Client: I have a target, a STAS/SEC14 domain-containing protein from Flavobacteriaceae, and a 90-residue minibinder.

Target sequence: MKLAMVSTFEFSDDVVGIMIDSNVNKKLLDEIHKIIEEKFDREKPMNLFVEIREGVDIPVNIILKDLLFKLKNAARFKKIAVVTCSGIFQKAMKAKDLLMEAEVEVFTHKDRIVAMNWIAE

Starting design: LKGMSKEERREFLRKLAKVSADILEEAAKEGKTVKVSPEEPVVLFEVNGSIEEINMREMMEEEFGDELDEEGIDEFTNMLMDMLREFLAQ

Co-folded model of the target and the binder:
């Protein structure tokens, strides 16, 4: 079981942090989505920080499934920060910003601290 | 989907199709094999040198099966796939 390959953390009161350090399949994505859903608050949207470790590959089917989840739950998010070097995922996340009211920003790993400051504002 | 009008649902599907098309086009630019079936709700894609299959109806049923019956899932899936094929043909 690779549950330890997905970590949750909080570095401010309103930010849910997720670290992904292994390849993502459907089962792991479903577990990640359940963690996010458990943090949903009916009274305020959440801030989500996701870091995908360098070298982790995320297949297209996982990207599309995650897109569907985020668009279905778009009103539940205020800000989303994604730290990744994947060009496909960077494209997907920027497109979500154009289609969601949530602010979505994508950062590379060299800008991790910038991302953490931005999501906590 | 609860509380959405028919027009709002159609707009949601259009947004989803546009973003999905952009993702598939980006994967193709990176040299990955990506093919959308002309008649089945299926996308073929490359993972680690192997061709894998996405069943888009199953994906839609998993996310919307608690809100839509079988006919609704079929309608949603067919509209999504039609729009996706249109965006990719451009």
């Amino acid at each position: 079981m690779k549950l330890a390959m997905v970590s949750t953390f909080e570095f401010s009161d309103d930010v849910v942090g997720i670290m992904i350090d292994s390849n993502v399949n459907k089962k792991l994505l479903d577990e990640i989505h359940k963690i996010i859903e458990e943090k949903f608050d009916r009274e305020k949207p959440m801030n989500l920080f996701v870091e995908i470790r360098e070298g982790v590959d995320i297949p297209v089917n996982i990207i599309l499934k995650d897109l569907l989840f985020k668009l279905k739950n778009a009103a539940r998010f205020k800000k989303i920060a994604v730290v990744t070097c994947s060009g496909i995922f960077q494209k997907a996340m920027k497109a979500k910003d154009l289609l969601m009211e949530a602010e979505v920003e994508v950062f590379t790993h060299k800008d991790r601290i910038v991302a953490m400051n931005w999501i906590a504002e | 989907l609860k509380g959405m009008s028919k027009e709002e649902r159609r707009e949601f599907l259009r947004k989803l199709a546009k973003v999905s098309a952009d993702i598939l086009e980006e994967a193709a630019k990176e040299g990955k094999t990506v093919k959308v079936s002309p008649e089945e709700p299926v996308v073929l894609f490359e993972v680690n040198g192997s061709i894998e299959e996405i069943n888009m109806r199953e994906m839609m049923e998993e996310e919307f099966g608690d809100e839509l019956d079988e006919e609704g899932i079929d309608e949603f899936t067919n509209m999504l796939m039609d729009m996706l094929r249109e965006f990719l043909a451009q």

Where do they meet?

Consultant: On a mostly helical surface of the target, where Val60, Leu64, Leu68, Ile88 and Leu99 form a hydrophobic patch bordered by Lys26, Lys65, Lys72 and Lys91. The binder covers it with its first two helices and nearby strands. Every structure and outcome here is a computer prediction, untested by experiment.

Client: What happens with Lys15Arg, Ala27Val and Phe45Pro in the binder?

Consultant: Predicted binding hardly changes, so the start remains the working design. In the first helix, Val27 fits more closely against the target's Val60 and Ile88, while Arg15 only grazes its Leu99. Pro45, in a strand, gives up contact with the target's Val60 and Asn61, whose backbone now hydrogen-bonds to the binder's Glu52. Gains and losses may cancel.

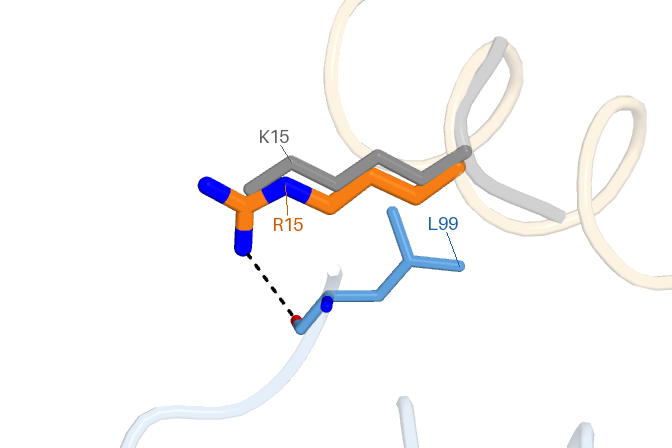
Lys15Arg near the target's Leu99, with the old side chain gray, the new one orange and target residues blue. Throughout, dashed lines are the polar contacts of just the one model drawn; the text goes by what most predictions agree on, which may be fewer bonds.

Client: And Lys15Tyr, Ala27Tyr and Phe45Met?

Consultant: This mutant is predicted to bind worse. Tyr15 trades the target's Leu99 for Leu98, Tyr27 rests on its Val60, and Met45 keeps the phenylalanine's partners. Elsewhere, the binder's Glu63 loses its salt bridge to the target's Lys65. The bulky tyrosines may disturb the fit, but neither is tested alone.

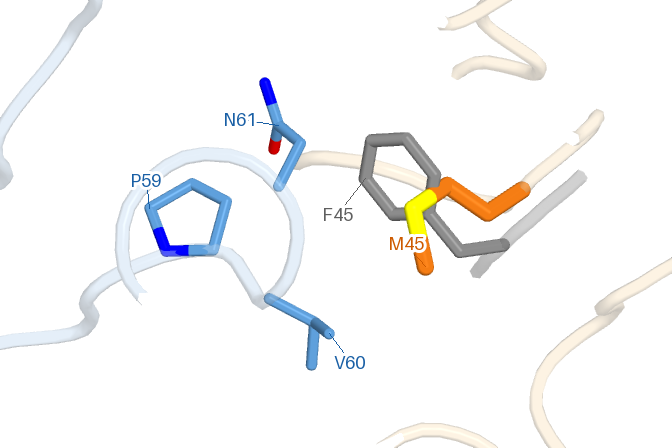
Phe45Met beside the target's Pro59, Val60 and Asn61.

Client: What about Ser20Gly?

Consultant: The prediction is essentially unchanged. This first-helix serine only brushes the target's Leu64 and Leu67, so glycine has little contact to lose.

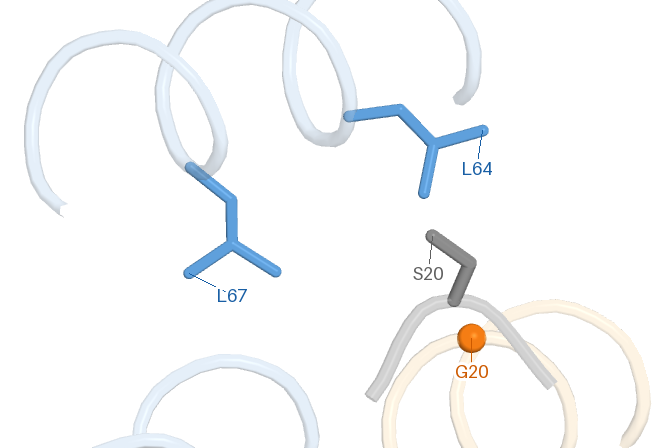
Ser20Gly with the target's Leu64 and Leu67.

Client: How do Glu30Arg and Glu62Lys fare?

Consultant: Together they are predicted to bind worse. Arg30 still lies against the target's Ile88. In the second helix, Glu62 forms salt bridges with the target's Lys26 and Lys65; Lys62 pairs with its Asp30 instead, but sits near the like-charged Lys65. Reversing charge beside these lysines is a plausible cost.

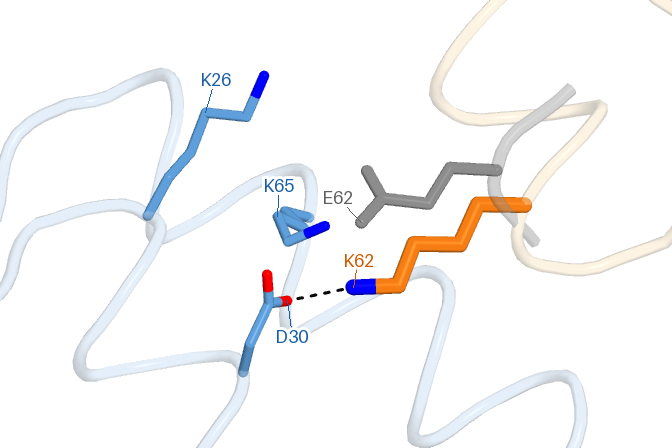
Glu62Lys among the target's Lys26, Asp30 and Lys65.

Client: And Glu30Gly by itself?

Consultant: Expected binding stays about level. Glycine drops the contact with the target's Ile88, which suggests that this first-helix glutamate contributes little in the starting design.

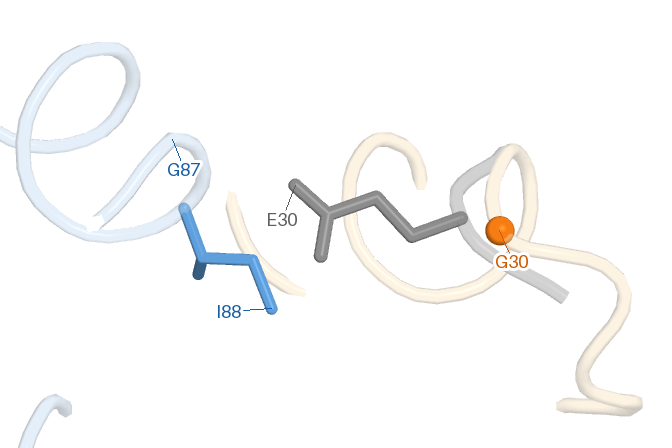
Glu30Gly near the target's Gly87 and Ile88.

Client: What does Val47Lys do?

Consultant: It makes no real difference to predicted binding. The valine, in the second strand, leans on the target's Pro59, while lysine finds no lasting partner. That contact appears dispensable.

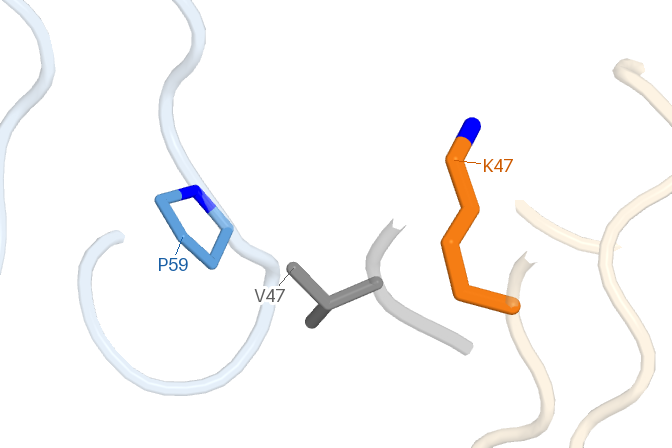
Val47Lys and the target's Pro59.

Client: What about Met59Pro, Glu63Ile and Asp66Tyr?

Consultant: That mutant is predicted to bind worse, and the binder shifts position. Residue 59 moves from the target's Leu64 and Lys65 to its Leu68, Ile63 loses the glutamate's salt bridge to Lys65, and Tyr66 makes no stable contact. Proline may distort the second helix, and removing two acids probably suits the target's lysines poorly.

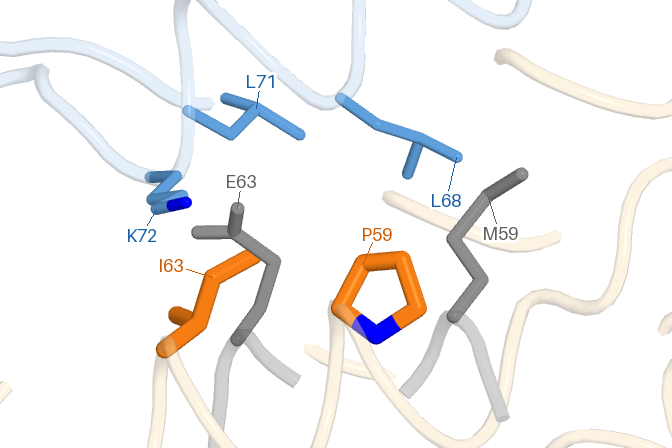
Glu63Ile and Met59Pro with the target's Leu68, Leu71 and Lys72, the old binder overlaid on the new pose.

Client: And Ala21Leu, Leu24Phe and Phe45Val?

Consultant: This combination is predicted to bind better and becomes the working design. Leu24, in the first helix, scarcely reaches the target's Val60 and Leu64, whereas the larger phenylalanine settles against both. Position 21 stays clear of the target, and Val45 gives up the old ring's contacts. Filling hydrophobic space at 24 is the likeliest explanation, though the substitutions come together.

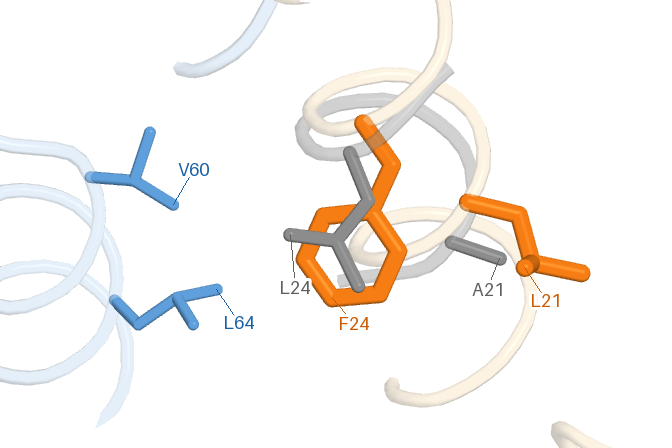
Leu24Phe and Ala21Leu, shown with the target's Val60 and Leu64.

Client: What does Ser20Thr do on that background?

Consultant: It is predicted to bind better, so the working design takes it on. Threonine's extra methyl group probably turns a glancing touch on the target's Leu64 into proper packing.

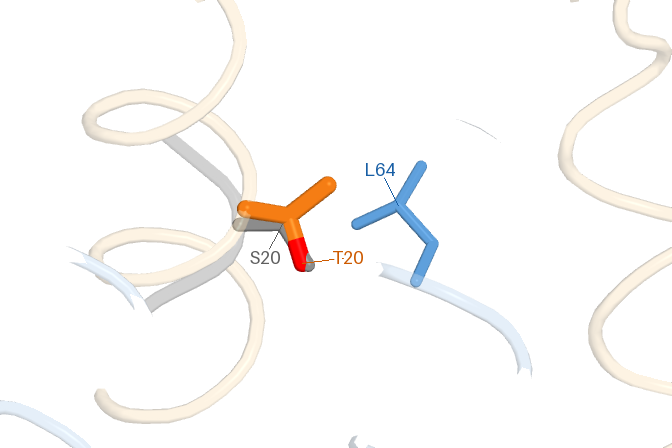
Ser20Thr beside the target's Leu64.

Client: How about Pro41Ala, Met56Glu and Phe64Met?

Consultant: The mutant is predicted to bind worse. In the second helix, Phe64 spans the target's Leu68, Leu71 and Lys72, while methionine keeps only Leu68. Loop position 41 stays out of contact, and Glu56 puts a charge near the target's hydrophobic Leu64. Any of these could matter.

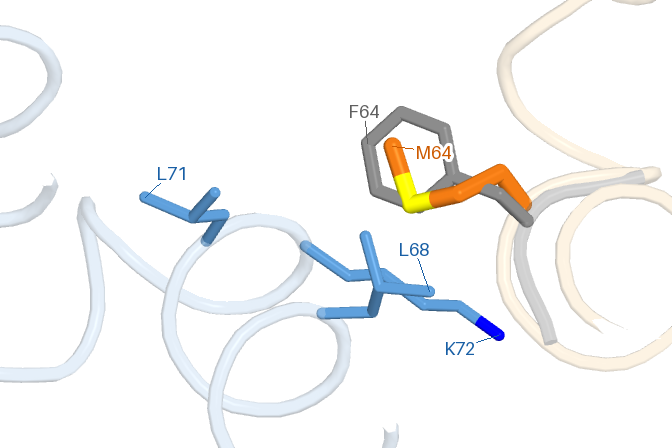
Phe64Met with the target's Leu68, Leu71 and Lys72.

Client: And Phe64Met with Val47Ser?

Consultant: That pair is predicted to bind better, and both enter the working design. Met64 again keeps only the target's Leu68, and Ser47 releases its Pro59. The binder's Glu30 and Glu52 gain hydrogen bonds to the target's backbone at Gly87 and Val60, respectively, although Thr20 loses its packing. A subtle reseating may help, but the Glu52 bond also appears in the previous mutant, so the contacts explain this only partly. That mutant's setback probably involves Pro41Ala or Met56Glu.

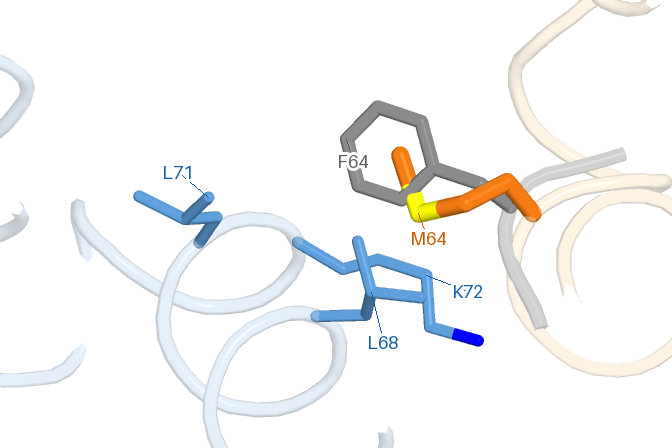
Phe64Met and the target's Leu68, Leu71 and Lys72.

Client: What happens with Glu26Leu?

Consultant: Leucine there is predicted to bind worse. This first-helix glutamate lies against the target's Gly87, Ile88 and Lys91. Leucine loses Gly87, and so does the binder's Glu30, whose hydrogen bond to it disappears. An acid may suit this spot beside a lysine, even without a salt bridge.

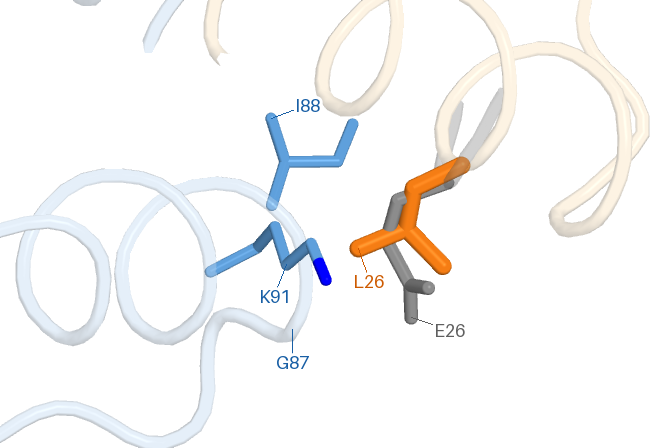
Glu26Leu beside the target's Gly87, Ile88 and Lys91.

Client: And Phe24Leu, Glu30Asp and Glu63Arg?

Consultant: These are predicted to bind worse too. Leu24 loses the target's Leu64 and only skims Val60. The shorter Asp30 no longer hydrogen-bonds to the target's backbone at Gly87 and Ile88. Arg63 pairs with the target's Asp30 but brings positive charge near its Lys26 and Lys65. Each is a plausible cost.

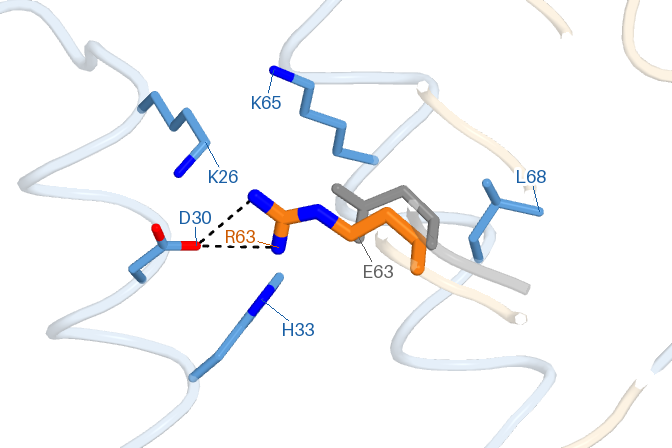
Glu63Arg among the target's Lys26, Asp30, His33, Lys65 and Leu68.

Client: What about Glu26Tyr with Glu67Ser?

Consultant: The pair is predicted to bind far worse. Tyr26 keeps the glutamate's neighbors, but the binder's Glu30 loses its bond to the target's Gly87 and its packing on Ile88. Ser67, in the second helix, largely lets go of the target's Lys72. Both substitutions remove an acid beside a lysine, which may contribute.

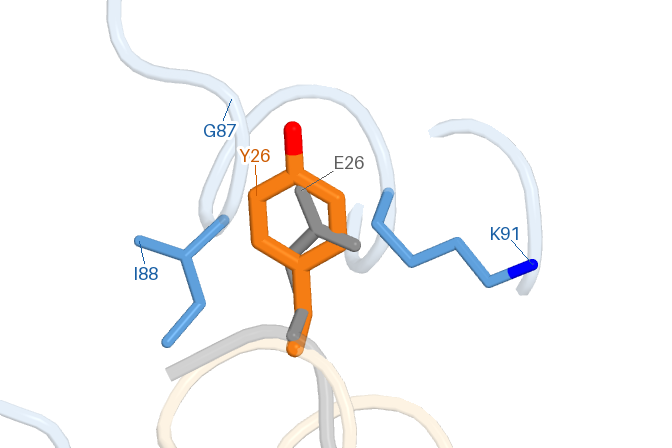
Glu26Tyr with the target's Gly87, Ile88 and Lys91.

Client: How do Phe24Asp and Met59Phe fare?

Consultant: They are predicted to bind far worse, and no reliable binding arrangement emerges. In the working design, Phe24 covers the target's Val60 and Leu64, and Met59 lies along its Asn61, Leu64, Lys65 and Leu68. Burying an aspartate is generally costly, and a rigid ring may not fit where flexible methionine does, but the new contacts are unknown.

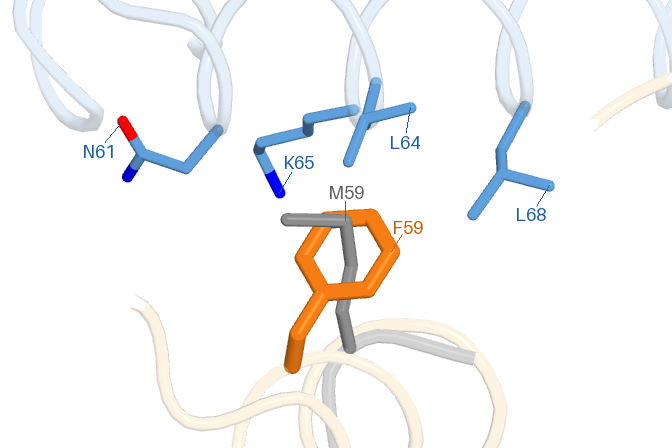
Met59Phe with the target's Asn61, Leu64, Lys65 and Leu68.

Client: And Glu63Tyr?

Consultant: Predicted binding is about the same, so the working design stands. Tyrosine keeps contact with the target's Lys65 and Leu68 and reaches its Lys26 and Phe69, but the backbone hydrogen bond to its Lys72 goes. The added packing may offset that loss.

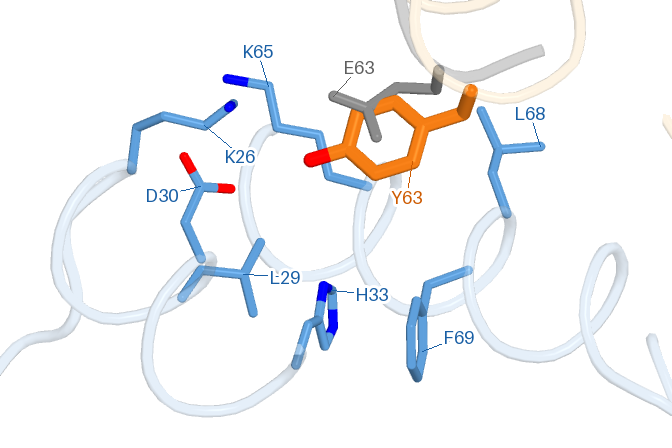
Glu63Tyr among the target's Lys26, Leu29, Asp30, His33, Lys65, Leu68 and Phe69.

Client: What about Leu1Tyr, Phe24Ile and Glu26Gln?

Consultant: This mutant is predicted to bind worse. Position 1 stays away from the target. Ile24 loses the target's Leu64 and hardly meets Val60, again suggesting that the ring's reach matters. Gln26 keeps its neighbors without the charge, and the binder's Glu30 again loses its bond to the target's Gly87.

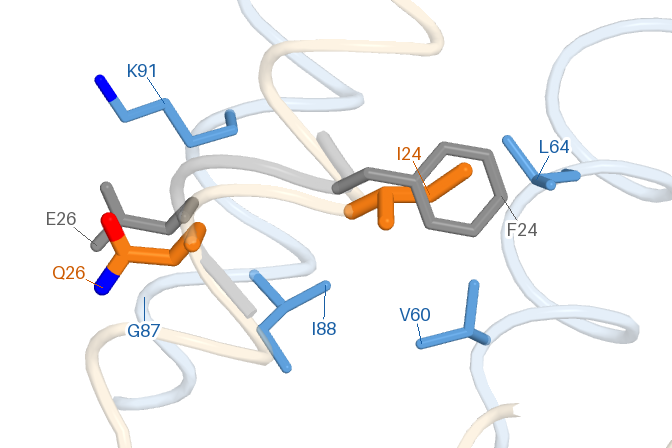
Glu26Gln and Phe24Ile with the target's Val60, Leu64, Gly87, Ile88 and Lys91.

Client: And Ile23Trp, Glu52Thr and Met64Phe?

Consultant: They are predicted to bind far worse. Ile23, in the first helix, sits against the target's Leu64 and Ala92. Tryptophan spreads from its Val60 to Ala95, but the binder's Phe24 loses Leu64 and Glu26 loses Gly87 and Ile88, suggesting crowding. Thr52, in the third strand, forfeits the hydrogen bonds to the target's Val60 and Asn61, while Phe64 trades its Leu68 for Leu71 and Lys72. Touching more of the target need not mean fitting better.

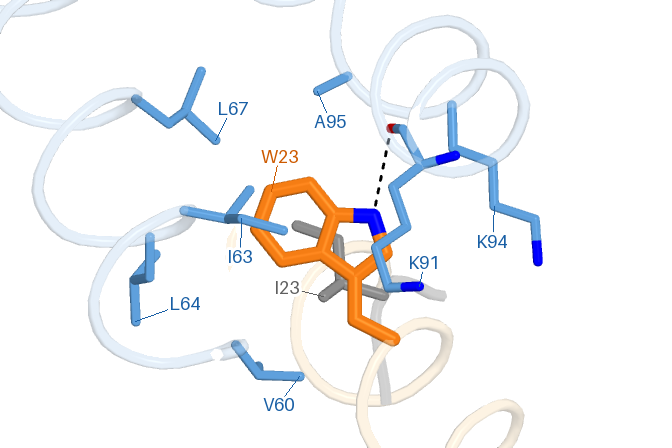
Ile23Trp among the target's Val60, Ile63, Leu64, Leu67, Lys91, Lys94 and Ala95.

Client: Which design comes out best overall?

Consultant: The one carrying Ser20Thr, Ala21Leu, Leu24Phe, Phe45Val, Val47Ser and Phe64Met. It is predicted to bind far better than the start, with a confidently modelled interface.

Final design: LKGMSKEERREFLRKLAKVTLDIFEEAAKEGKTVKVSPEEPVVLVESNGSIEEINMREMMEEEMGDELDEEGIDEFTNMLMDMLREFLAQ

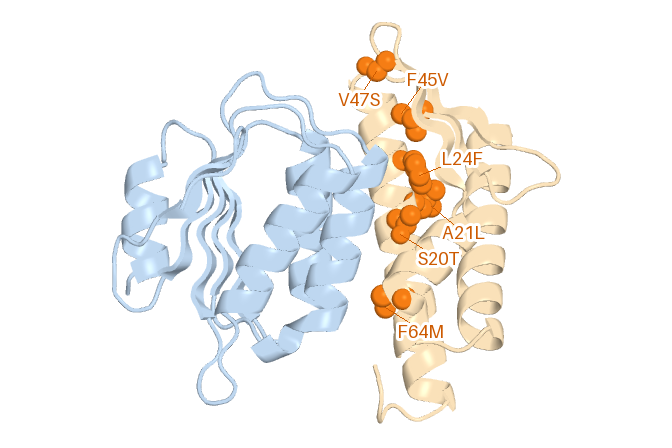
The final complex, with the target pale blue, the binder pale orange and side chains that differ from the start as orange spheres.

Client: So what does this target want from a binder?

Consultant: The predictions favor well-fitted hydrophobic side chains over the target's Val60, Leu64 and Leu68. On the binder, that means phenylalanine at 24, supported by Leu16, Ile23, Met59 and Met64. Threonine is favored over serine at 20, although its packing does not persist.

Around that center, they favor acids: the binder's Glu26 beside the target's Lys91, Glu62 paired with its Lys26, and Asp66 and Glu67 near its Lys72. The binder's Glu30 and Glu52 reach the target's backbone at Gly87 and Ile88, and at Val60 and Asn61, respectively. Positions 45 and 47 seem to need no target contact, and 63 tolerates tyrosine.

They argue against replacing Glu26, putting smaller or charged residues at 24, facing the target's lysines with positive charge, and placing tryptophan at 23 or proline at 59. Of these warnings, only the first rests on a lone substitution; the rest are inferred from combinations.